The target was a Nif11 family protein from an unclassified Sphingomonas: MSLANALRFLEQLERDSVLRSELAQLAGTTDLSRVAGFASDHGFPCVAPELRQAWRKRRMLQAAVEHAARIQANKPIA

The starting antibody Fv, numbered sequentially along each chain, was: VH: QVQLQQSGAELVKPGASVKLSCTPSGFDSTVSGIQWVKQRPEQGLEWIGRILRKSGLTKYDPKFQGKATITADTSSNTAYLQLSSLTSEDTAVYYCASMPRYGPDARAEFYWGQGTTVTVSS VL: DIEMTQSPSSLGVSVGEKVTMSCKSSQNLFSSSYNKNLLAWYQQKPGQSPKLLIYWASTRESGVPDRFTGTGSGTDFTLTISSVKAEDLAVYYCQQYLDETLTFGAGTKLELK

The predicted pose of the binder on its target:
């Protein structure tokens, strides 16, 4: 499934400094299709819309985690 | 299951150019990276460079900058190696090979073409 | 760039002998992302394309005889042939595939006597 591959690509980027360094060679382009092509070349077949959706999904999860942390920090101290 | 078919032998004169081809087959569309390797008679393997077919990114060994140009045709899955300003030092067998996949499996699937002999005669 | 150094450059051996050859890299080839050393060994017989023997430093490719063993980690790697056969006459190459520059060693030529 292509969205799943886009999510795995973003996860791999967080932990793979070589992959990040190779991706940096696309610096100076905002063409998400080239980034999706790069992901596909590295075994994460996806297209630009799926990569955008994966990025938004991760930001939504991060925001939810941050919100839960704020609720926990505001709990009354016994 | 993947087969890399290379173009036929070339006999060329010094100063000319030649363009070699490498076409993956066998219905495996996951072969995206193609590397090119030179081997002079009785000598070792020299990495020339590679192309990532989907992104179009290339890398070359510095020794081949200006000598070699690697391209790919997105419609045919064919990769090309062009060698310019040929000299006797360019007489060699040229191999194409797939690159390892970096995805979840990180497999070392190194499919090799049969090689193309280039002979530069003066 | 990652440099690969193979030794010895050639070996003369008899059928049945144990053979060991070395490949050293200028950088650690261990990938924490894959929990593997990204090193391959190839056999090239006269007049043929290279053939993959070992990947991930120690995993035999399908169809490769048990007499071929890859060992090592980090920067130091070894290919061992436990009992050499006449058909093992070839040049053996290591190649790193950590950073996509795909550097080869210079090769170890195995000659039978």
């Amino acid at each position: 499934m292509s969205l799943a591959n886009a999510l795995r690509f973003l996860e791999q980027l967080e932990r793979d400094s070589v992959l990040r360094s190779e991706l940096a060679q696309l610096a100076g382009t905002t063409d998400l299709s080239r980034v999706a092509g790069f992901a596909s070349d590295h075994g994460f077949p996806c297209v630009a819309p799926e990569l955008r959706q994966a990025w938004r999904k991760r930001r939504m999860l991060q925001a939810a985690v941050e919100h839960a942390a704020r609720i926990q920090a505001n709990k009354p101290i016994a | 299951q993947v087969q890399l078919q290379q173009s036929g032998a070339e006999l060329v004169k010094p100063g000319a150019s030649v363009k070699l081809s490498c076409t993956p087959s066998g219905f495996d569309s996951t072969v995206s990276g193609i590397q090119w390797v030179k081997q002079r008679p009785e000598q070792g393997l020299e990495w020339i460079g590679r192309i990532l077919r989907k992104s179009g990114l290339t890398k070359y060994d510095p020794k081949f900058q200006g000598k070699a140009t690697i391209t790919a045709d997105t419609s045919s899955n064919t990769a090309y190696l062009q060698l310019s300003s040929l000299t006797s030092e360019d007489t060699a067998v040229y191999y194409c090979a797939s690159m390892p996949r970096y995805g979840p499996d990180a497999r070392a699937e190194f499919y090799w073409g049969q090689g193309t002999t280039v002979t530069v005669s003066s | 760039d990652i440099e690969m150094t193979q030794s010895p450059s050639s070996l003369g051996v008899s059928v049945g002998e144990k053979v060991t050859m070395s490949c050293k890299s200028s950088q650690n080839l261990f990938s924490s992302s894959y929990n593997k050393n990204l090193l391959a060994w190839y056999q090239q017989k006269p007049g043929q394309s290279p053939k993959l023997l070992i990947y991930w430093a120690s995993t035999r490719e399908s169809g490769v005889p048990d007499r071929f063993t890859g060992t090592g980690s980090g920067t130091d790697f070894t290919l061992t042939i436990s009992s050499v056969k006449a058909e093992d006459l070839a040049v053996y190459y290591c190649q790193q595939y950590l950073d996509e520059t795909l550097t080869f060693g210079a090769g170890t030529k195995l000659e039978l006597k």

All structures and binding outcomes reported here came from computation rather than measurement.

Trial 1, H:K54H + L:E100S (H: and L: mark the antibody's heavy and light chains; target residues have no prefix), was predicted to be neutral for binding. H:His54 kept the lysine's packing on Gly37 and Asp41 and its backbone hydrogen bond to Asp41, and also reached Ser40. L:Ser100 replaced a like-charge contact with Glu22 by hydrogen bonds. The loss of the H:Lys59 salt bridge to Glu22 may have offset these gains, and the starting design remained the running best.

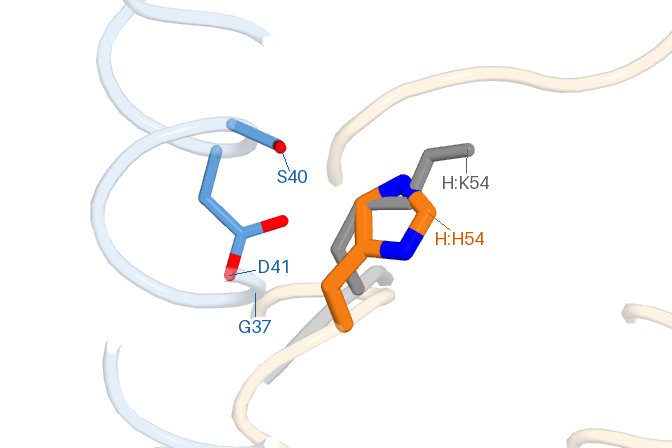
H:K54H beside Gly37, Ser40 and Asp41, with the old side chain gray, the new one orange and target residues blue. The close-ups each come from a single predicted structure, whose polar contacts are dashed; only those that persist from model to model count as bonds in the text.

In trial 2, the model suggested that H:S32E + H:Y102L + H:P104N + L:S33R lowered affinity. H:Ser32 had hydrogen-bonded to the Asp41 backbone, and H:Tyr102 had rested against His42. The variant could not be placed reliably, so repulsion from Asp41 and lost aromatic packing were only possible causes.

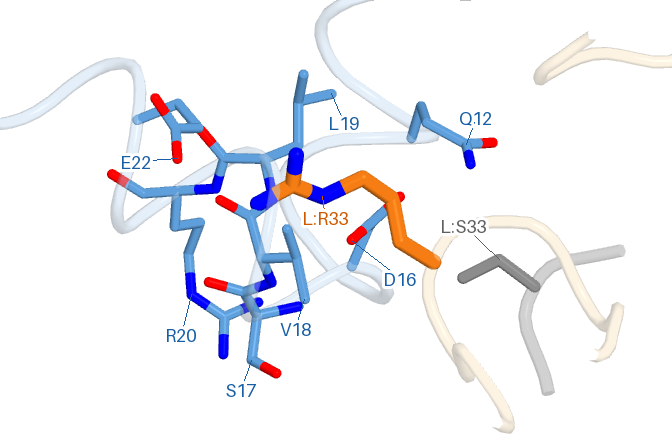
L:S33R, overlaid on the earlier pose, near Gln12, Asp16 and Val18.

Following H:R50I + H:S55R + H:L57I + H:Y102T in trial 3, the complex was predicted to be much less stable. The substitutions removed the arginine that paired with Glu22 and altered the residues lying against Leu26, Phe38 and His42. No dependable pose emerged, but arginine plausibly crowded the site H:Ser55 had occupied beside Arg34.

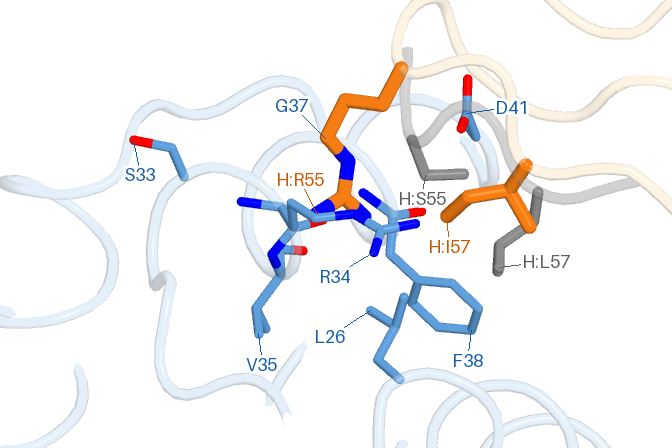
H:S55R + H:L57I, overlaid on the earlier pose, with Leu26, Arg34, Phe38 and Asp41.

Trial 4 introduced H:K54H + H:S55V + H:P104Y + H:R107E; relative to the running best, predicted binding deteriorated sharply. The new contacts were uncertain. Because H:His54 had been tolerated in trial 1, suspicion fell on the other substitutions, including a branched valine where H:Ser55 had fitted against Phe38 and Asp41.

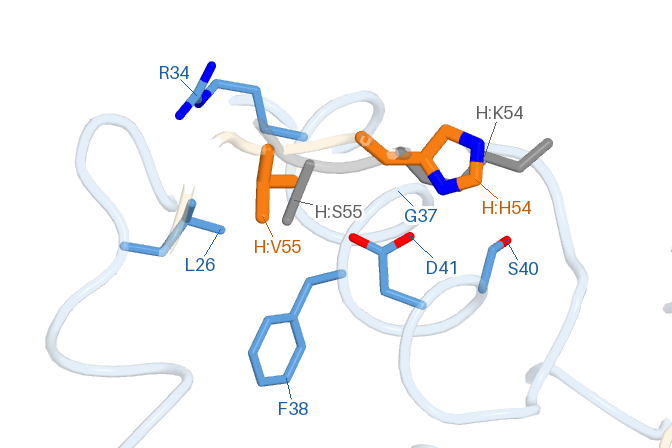
H:K54H + H:S55V with Arg34, Gly37, Phe38 and Asp41.

Trial 5, H:S32T + H:L52H, amounted to a downgrade in predicted binding. Both original residues had packed against Asp41. An added methyl group or a polar ring may have disturbed that fit, although the variant's placement was too doubtful to tell.

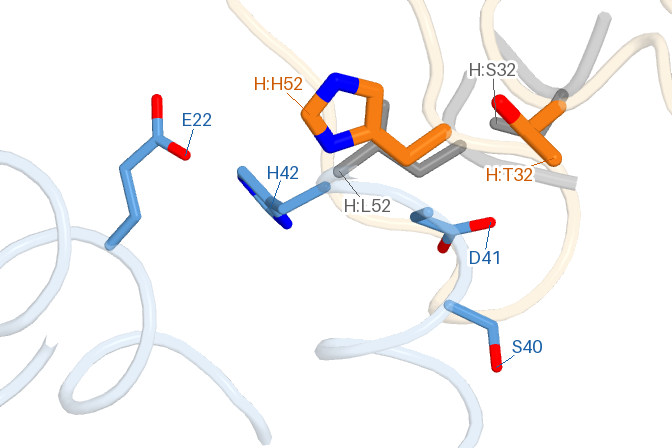
H:S32T + H:L52H with Glu22, Ser40, Asp41 and His42.

The model indicated that H:R50K + H:K59R + H:G103E + L:D99L, in trial 6, left affinity far lower. H:Arg50 and H:Lys59 had formed salt bridges with Glu22, and H:Gly103 had bonded to His42 backbone to backbone. Conserving both positive charges was not enough, and without a reliable pose the cause remained open.

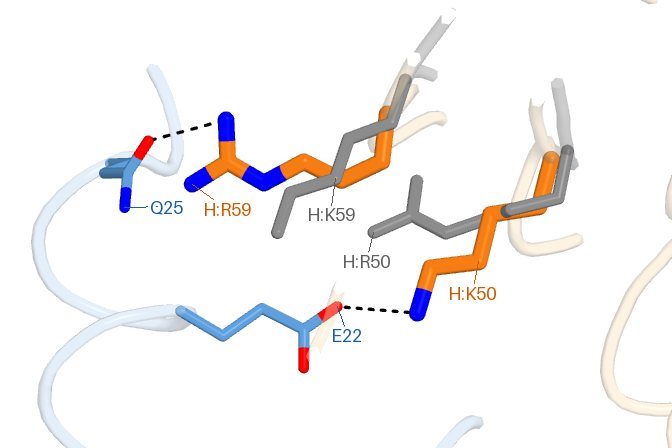
H:R50K + H:K59R with Glu22 and Gln25.

After H:S55A + H:L57Y + H:Y102S + H:P104H in trial 7, the modelled complex was far less stable. H:Leu57 had covered the hydrophobic pair Leu26 and Phe38, and H:Tyr102 had met His42. Enlarging the first and shrinking the second may have spoiled both patches, though no trustworthy structure showed this.

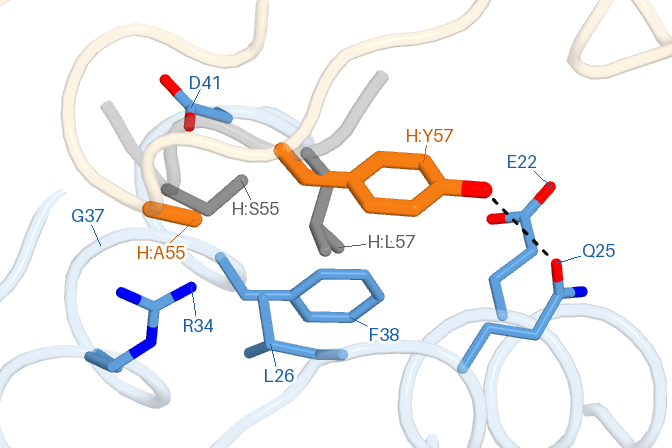
H:S55A + H:L57Y with Leu26, Arg34, Phe38 and Asp41.

Trial 8 introduced H:L52V + H:R101I; against the running best, computed binding fell steeply, and the binding geometry was unresolved. Valine may have been too short to maintain the leucine's contact with Asp41. H:Arg101 had made no consistent target contact, so the contacts did not explain any part it played.

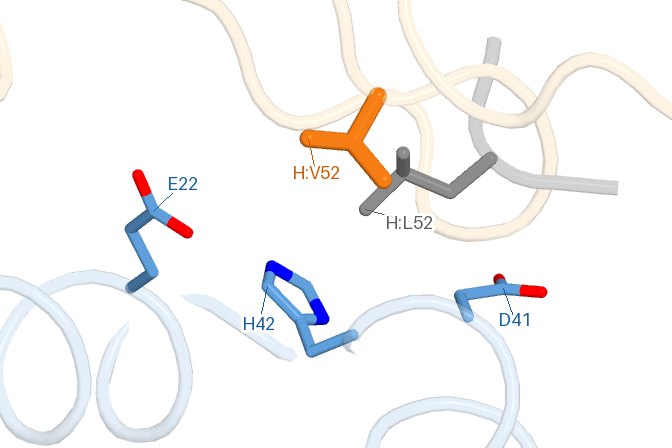
H:L52V with Glu22, Asp41 and His42.

Trial 9, H:S55F + L:L98F, represented a large predicted downgrade. L:Leu98 had only grazed Val18, whereas H:Ser55 had sat close enough for its backbone to bond to Arg34 and Asp41. A phenyl ring probably lacked room there, although the variant itself could not be positioned with confidence.

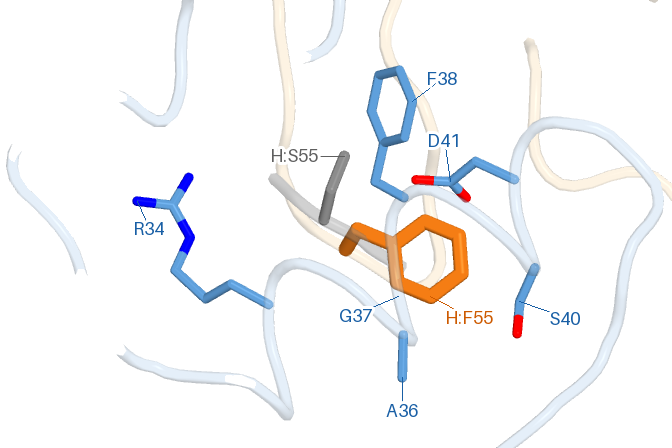
H:S55F, overlaid on the earlier pose, with Arg34, Gly37, Phe38 and Asp41.

In trial 10, the model suggested that H:G103I + H:P104I reduced affinity. This part of CDR-H3 had hydrogen-bonded to the His42 backbone and brushed the loop residues Gly43 and Phe44. Two branched side chains may have reshaped it, but the new contacts could not be established.

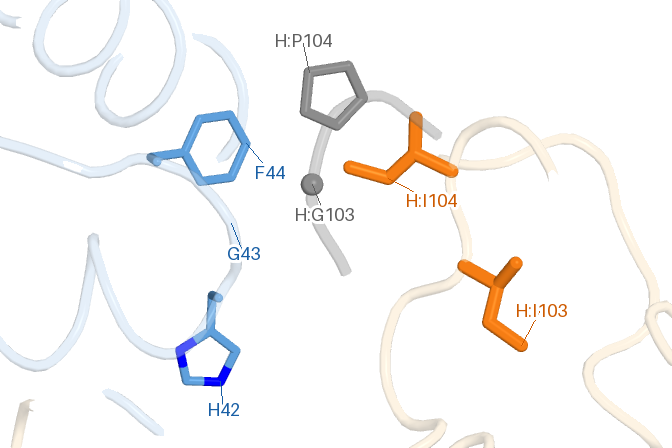
H:G103I + H:P104I, overlaid on the earlier pose, with His42, Gly43 and Phe44.

Following H:S32Y + L:E100F in trial 11, the complex was predicted to be about equally stable. H:Tyr32 packed against Ser40 and Asp41, and L:Phe100 lay against Val18, Glu22 and His42 without the glutamate's repelling charge. Each gave up a hydrogen bond, to Asp41 and His42 respectively, which may have cancelled the benefit. Neither was carried forward.

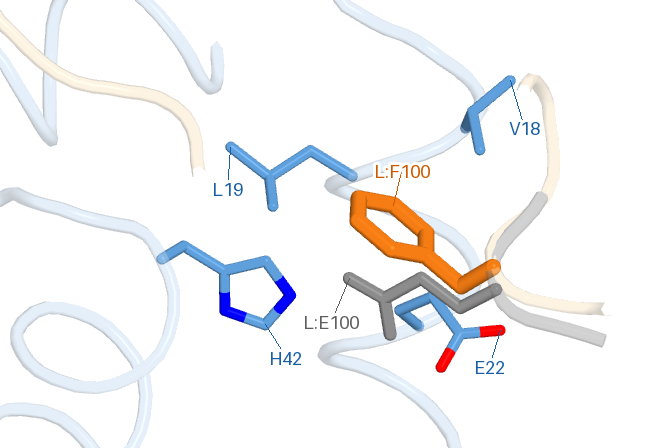
L:E100F with Val18, Leu19, Glu22 and His42.

Trial 12 introduced H:R53N + H:G103D; relative to the running best, predicted binding deteriorated greatly. H:Arg53 had been at the edge of contact with Asp41, and H:Gly103 had bonded to His42. No pose was credible, but both substitutions made the antibody more negative, a likely disadvantage at this acidic site.

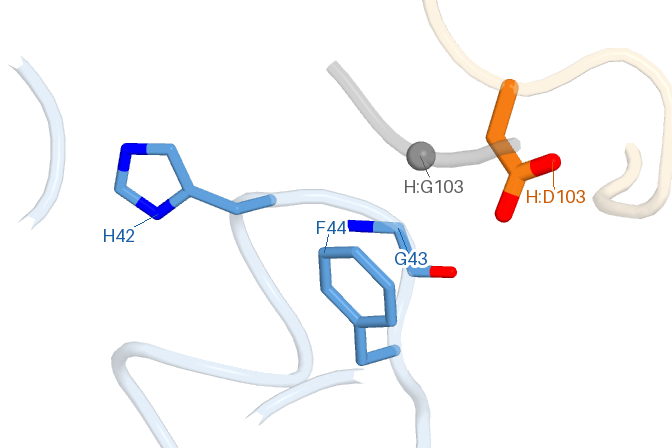
H:G103D with His42, Gly43 and Phe44.

Trial 13, H:S32A + H:R50H, counted as a downgrade in computed binding. Alanine lacked the hydroxyl that had bonded to Asp41, and a shorter, mostly neutral histidine was unlikely to keep the salt bridge to Glu22. Neither explanation could be checked against a dependable structure.

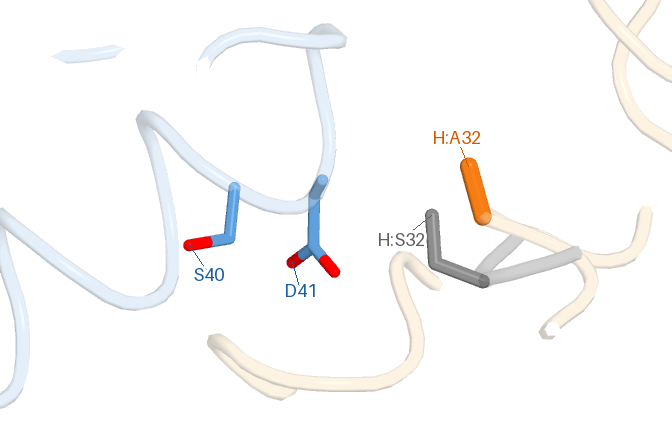
H:S32A with Ser40 and Asp41.

The model indicated that H:K54R + H:S55A, in trial 14, raised affinity. H:Arg54 retained the lysine's contacts and added a salt bridge to Asp41. H:Ala55 lost the serine's side-chain hydrogen bond but kept the backbone bonds to Arg34 and Asp41 and the packing on Phe38. Elsewhere, H:Leu52 gained contact with His42 and H:Pro104 with Arg8. The salt bridge was a plausible contributor, although neither substitution was tested alone. Both were carried forward in the new running best.

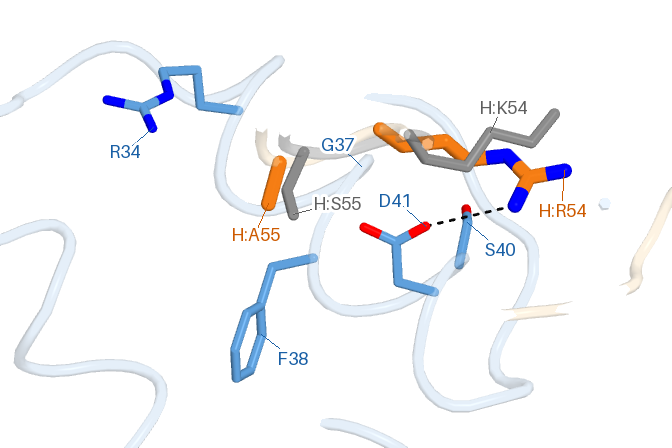
H:K54R + H:S55A with Arg34, Gly37, Phe38 and Asp41.

After H:R54H + H:G103P + L:S31D + L:E100F in trial 15, the modelled complex was less stable. H:His54 gave up the salt bridge to Asp41, and L:Asp31 brought a negative charge close to Asp16. H:Pro103 traded the bond to His42 for packing on Gly43 and Phe44, while L:Phe100 lay against Glu22 and His42. The two electrostatic penalties may have outweighed this packing and a new salt bridge from H:Asp105 to Arg8.

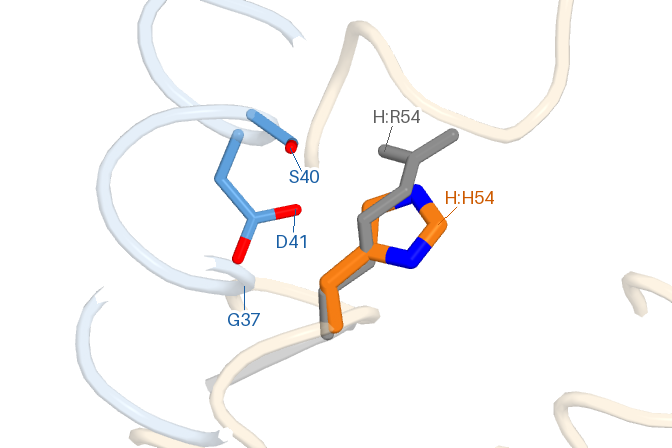
H:R54H with Gly37, Ser40 and Asp41.

Trial 16 introduced H:R53D + L:S33I; against the running best, predicted binding dropped sharply. H:Asp53 placed a carboxylate near Asp41, where arginine had made only marginal contact, and H:Leu52 lost its packing on His42. L:Ile33 kept the contact with Arg15 but also set a nonpolar group against Asp16. Either mismatch with an acidic residue could have contributed.

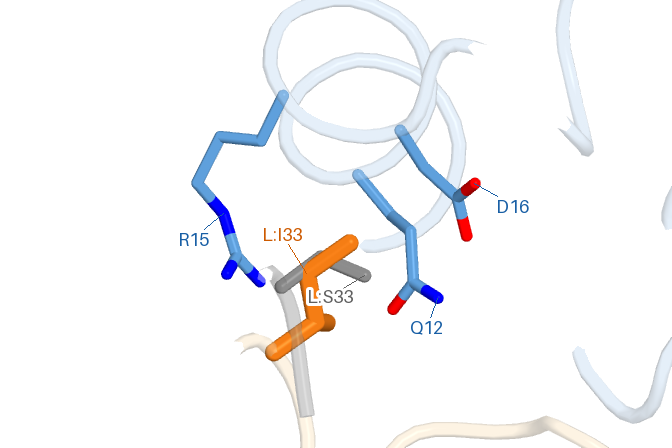
L:S33I with Gln12, Arg15 and Asp16.

Trial 17, H:S32D + H:L52S + H:Y102Q + H:G103N, amounted to a severe downgrade in predicted binding. H:Leu52 had packed against Phe38, Asp41 and His42, and H:Tyr102 against His42. Smaller polar replacements probably weakened this cluster, and H:Asp32 may have repelled Asp41, but the variant had no reliable placement.

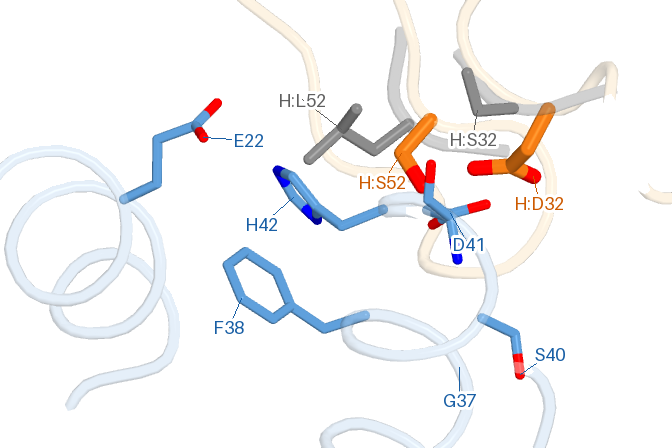
H:S32D + H:L52S, overlaid on the earlier pose, with Phe38, Asp41 and His42.

In trial 18, the model suggested that H:L52Y + H:P100T + H:G103P + L:Y34R left affinity far higher. H:Tyr52 preserved the leucine's packing and added hydrogen bonds to Glu22 and His42, linking two target helices. H:Pro103 exchanged the backbone bond to His42 for packing on Arg8, Gly43 and Phe44. L:Arg34 replaced the tyrosine's contacts with Gln12 by a salt bridge to Asp16, while H:Thr100, like the proline before it, made no consistent contact.

Neighbouring contacts also shifted. H:Arg101 took over the Glu22 salt bridge from H:Arg50, which bonded to Gln25 instead. The H:Gly56 backbone bonded to the target's Arg34, and H:Pro104 lost its packing on Arg8 and Phe44. The gain could not be assigned to any one substitution, and all four entered the running best.

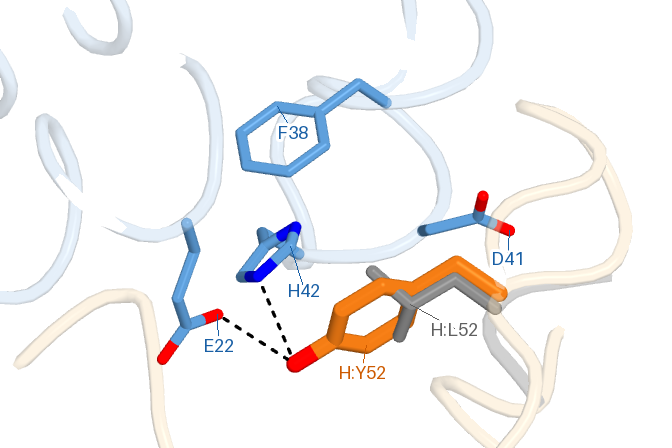
H:L52Y with Glu22, Phe38, Asp41 and His42.

The best design overall carried H:L52Y + H:K54R + H:S55A + H:P100T + H:G103P + L:Y34R. It was predicted to bind far better than the starting design, with moderate confidence in the modelled interface.

Its sequence was: VH: QVQLQQSGAELVKPGASVKLSCTPSGFDSTVSGIQWVKQRPEQGLEWIGRIYRRAGLTKYDPKFQGKATITADTSSNTAYLQLSSLTSEDTAVYYCASMTRYPPDARAEFYWGQGTTVTVSS VL: DIEMTQSPSSLGVSVGEKVTMSCKSSQNLFSSSRNKNLLAWYQQKPGQSPKLLIYWASTRESGVPDRFTGTGSGTDFTLTISSVKAEDLAVYYCQQYLDETLTFGAGTKLELK

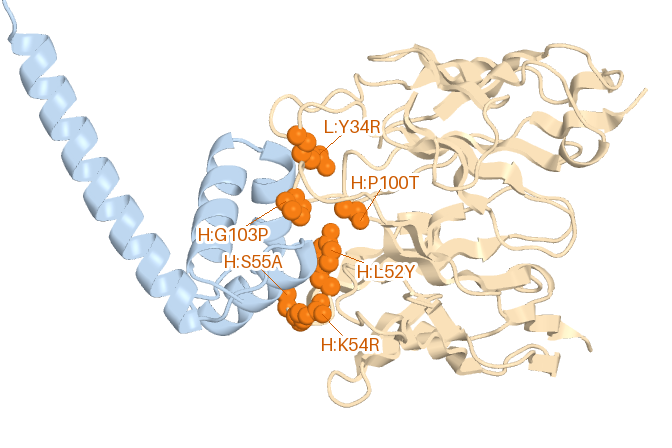
The final complex, with the target pale blue, the antibody pale orange and side chains that differ from the start as orange spheres.

Taken together, the predictions favored a CDR-H2 fitted closely to the target helix from Arg34 to His42. In the best design this meant an aromatic residue able to hydrogen-bond (H:Tyr52), a long cation paired with Asp41 (H:Arg54), a small residue allowing close backbone approach (H:Ala55) and an aliphatic one over Leu26 and Phe38 (H:Leu57). In CDR-H3, the ring of H:Tyr102 lay among Gln12, Asp16, Leu19, His42 and Phe44, and the compact H:Pro103 covered the adjoining target loop. Complementary charges surrounded this core, with H:Arg101 at Glu22, L:Arg34 at Asp16 and H:Asp105 at Arg8, while the small, polar L:Ser33 bonded to Gln12, Arg15 and Asp16.

The predictions disfavored variants with bulky or branched residues in place of H:Ala55, valine, serine or histidine in place of H:Tyr52, or non-aromatic replacements for H:Tyr102. They also disfavored new acidic residues near Asp41 or Asp16, or in place of H:Pro103. Variants that removed the like-charge contact between L:Glu100 and Glu22 showed no net gain. Because every trial combined substitutions, these preferences for individual positions remained inferences.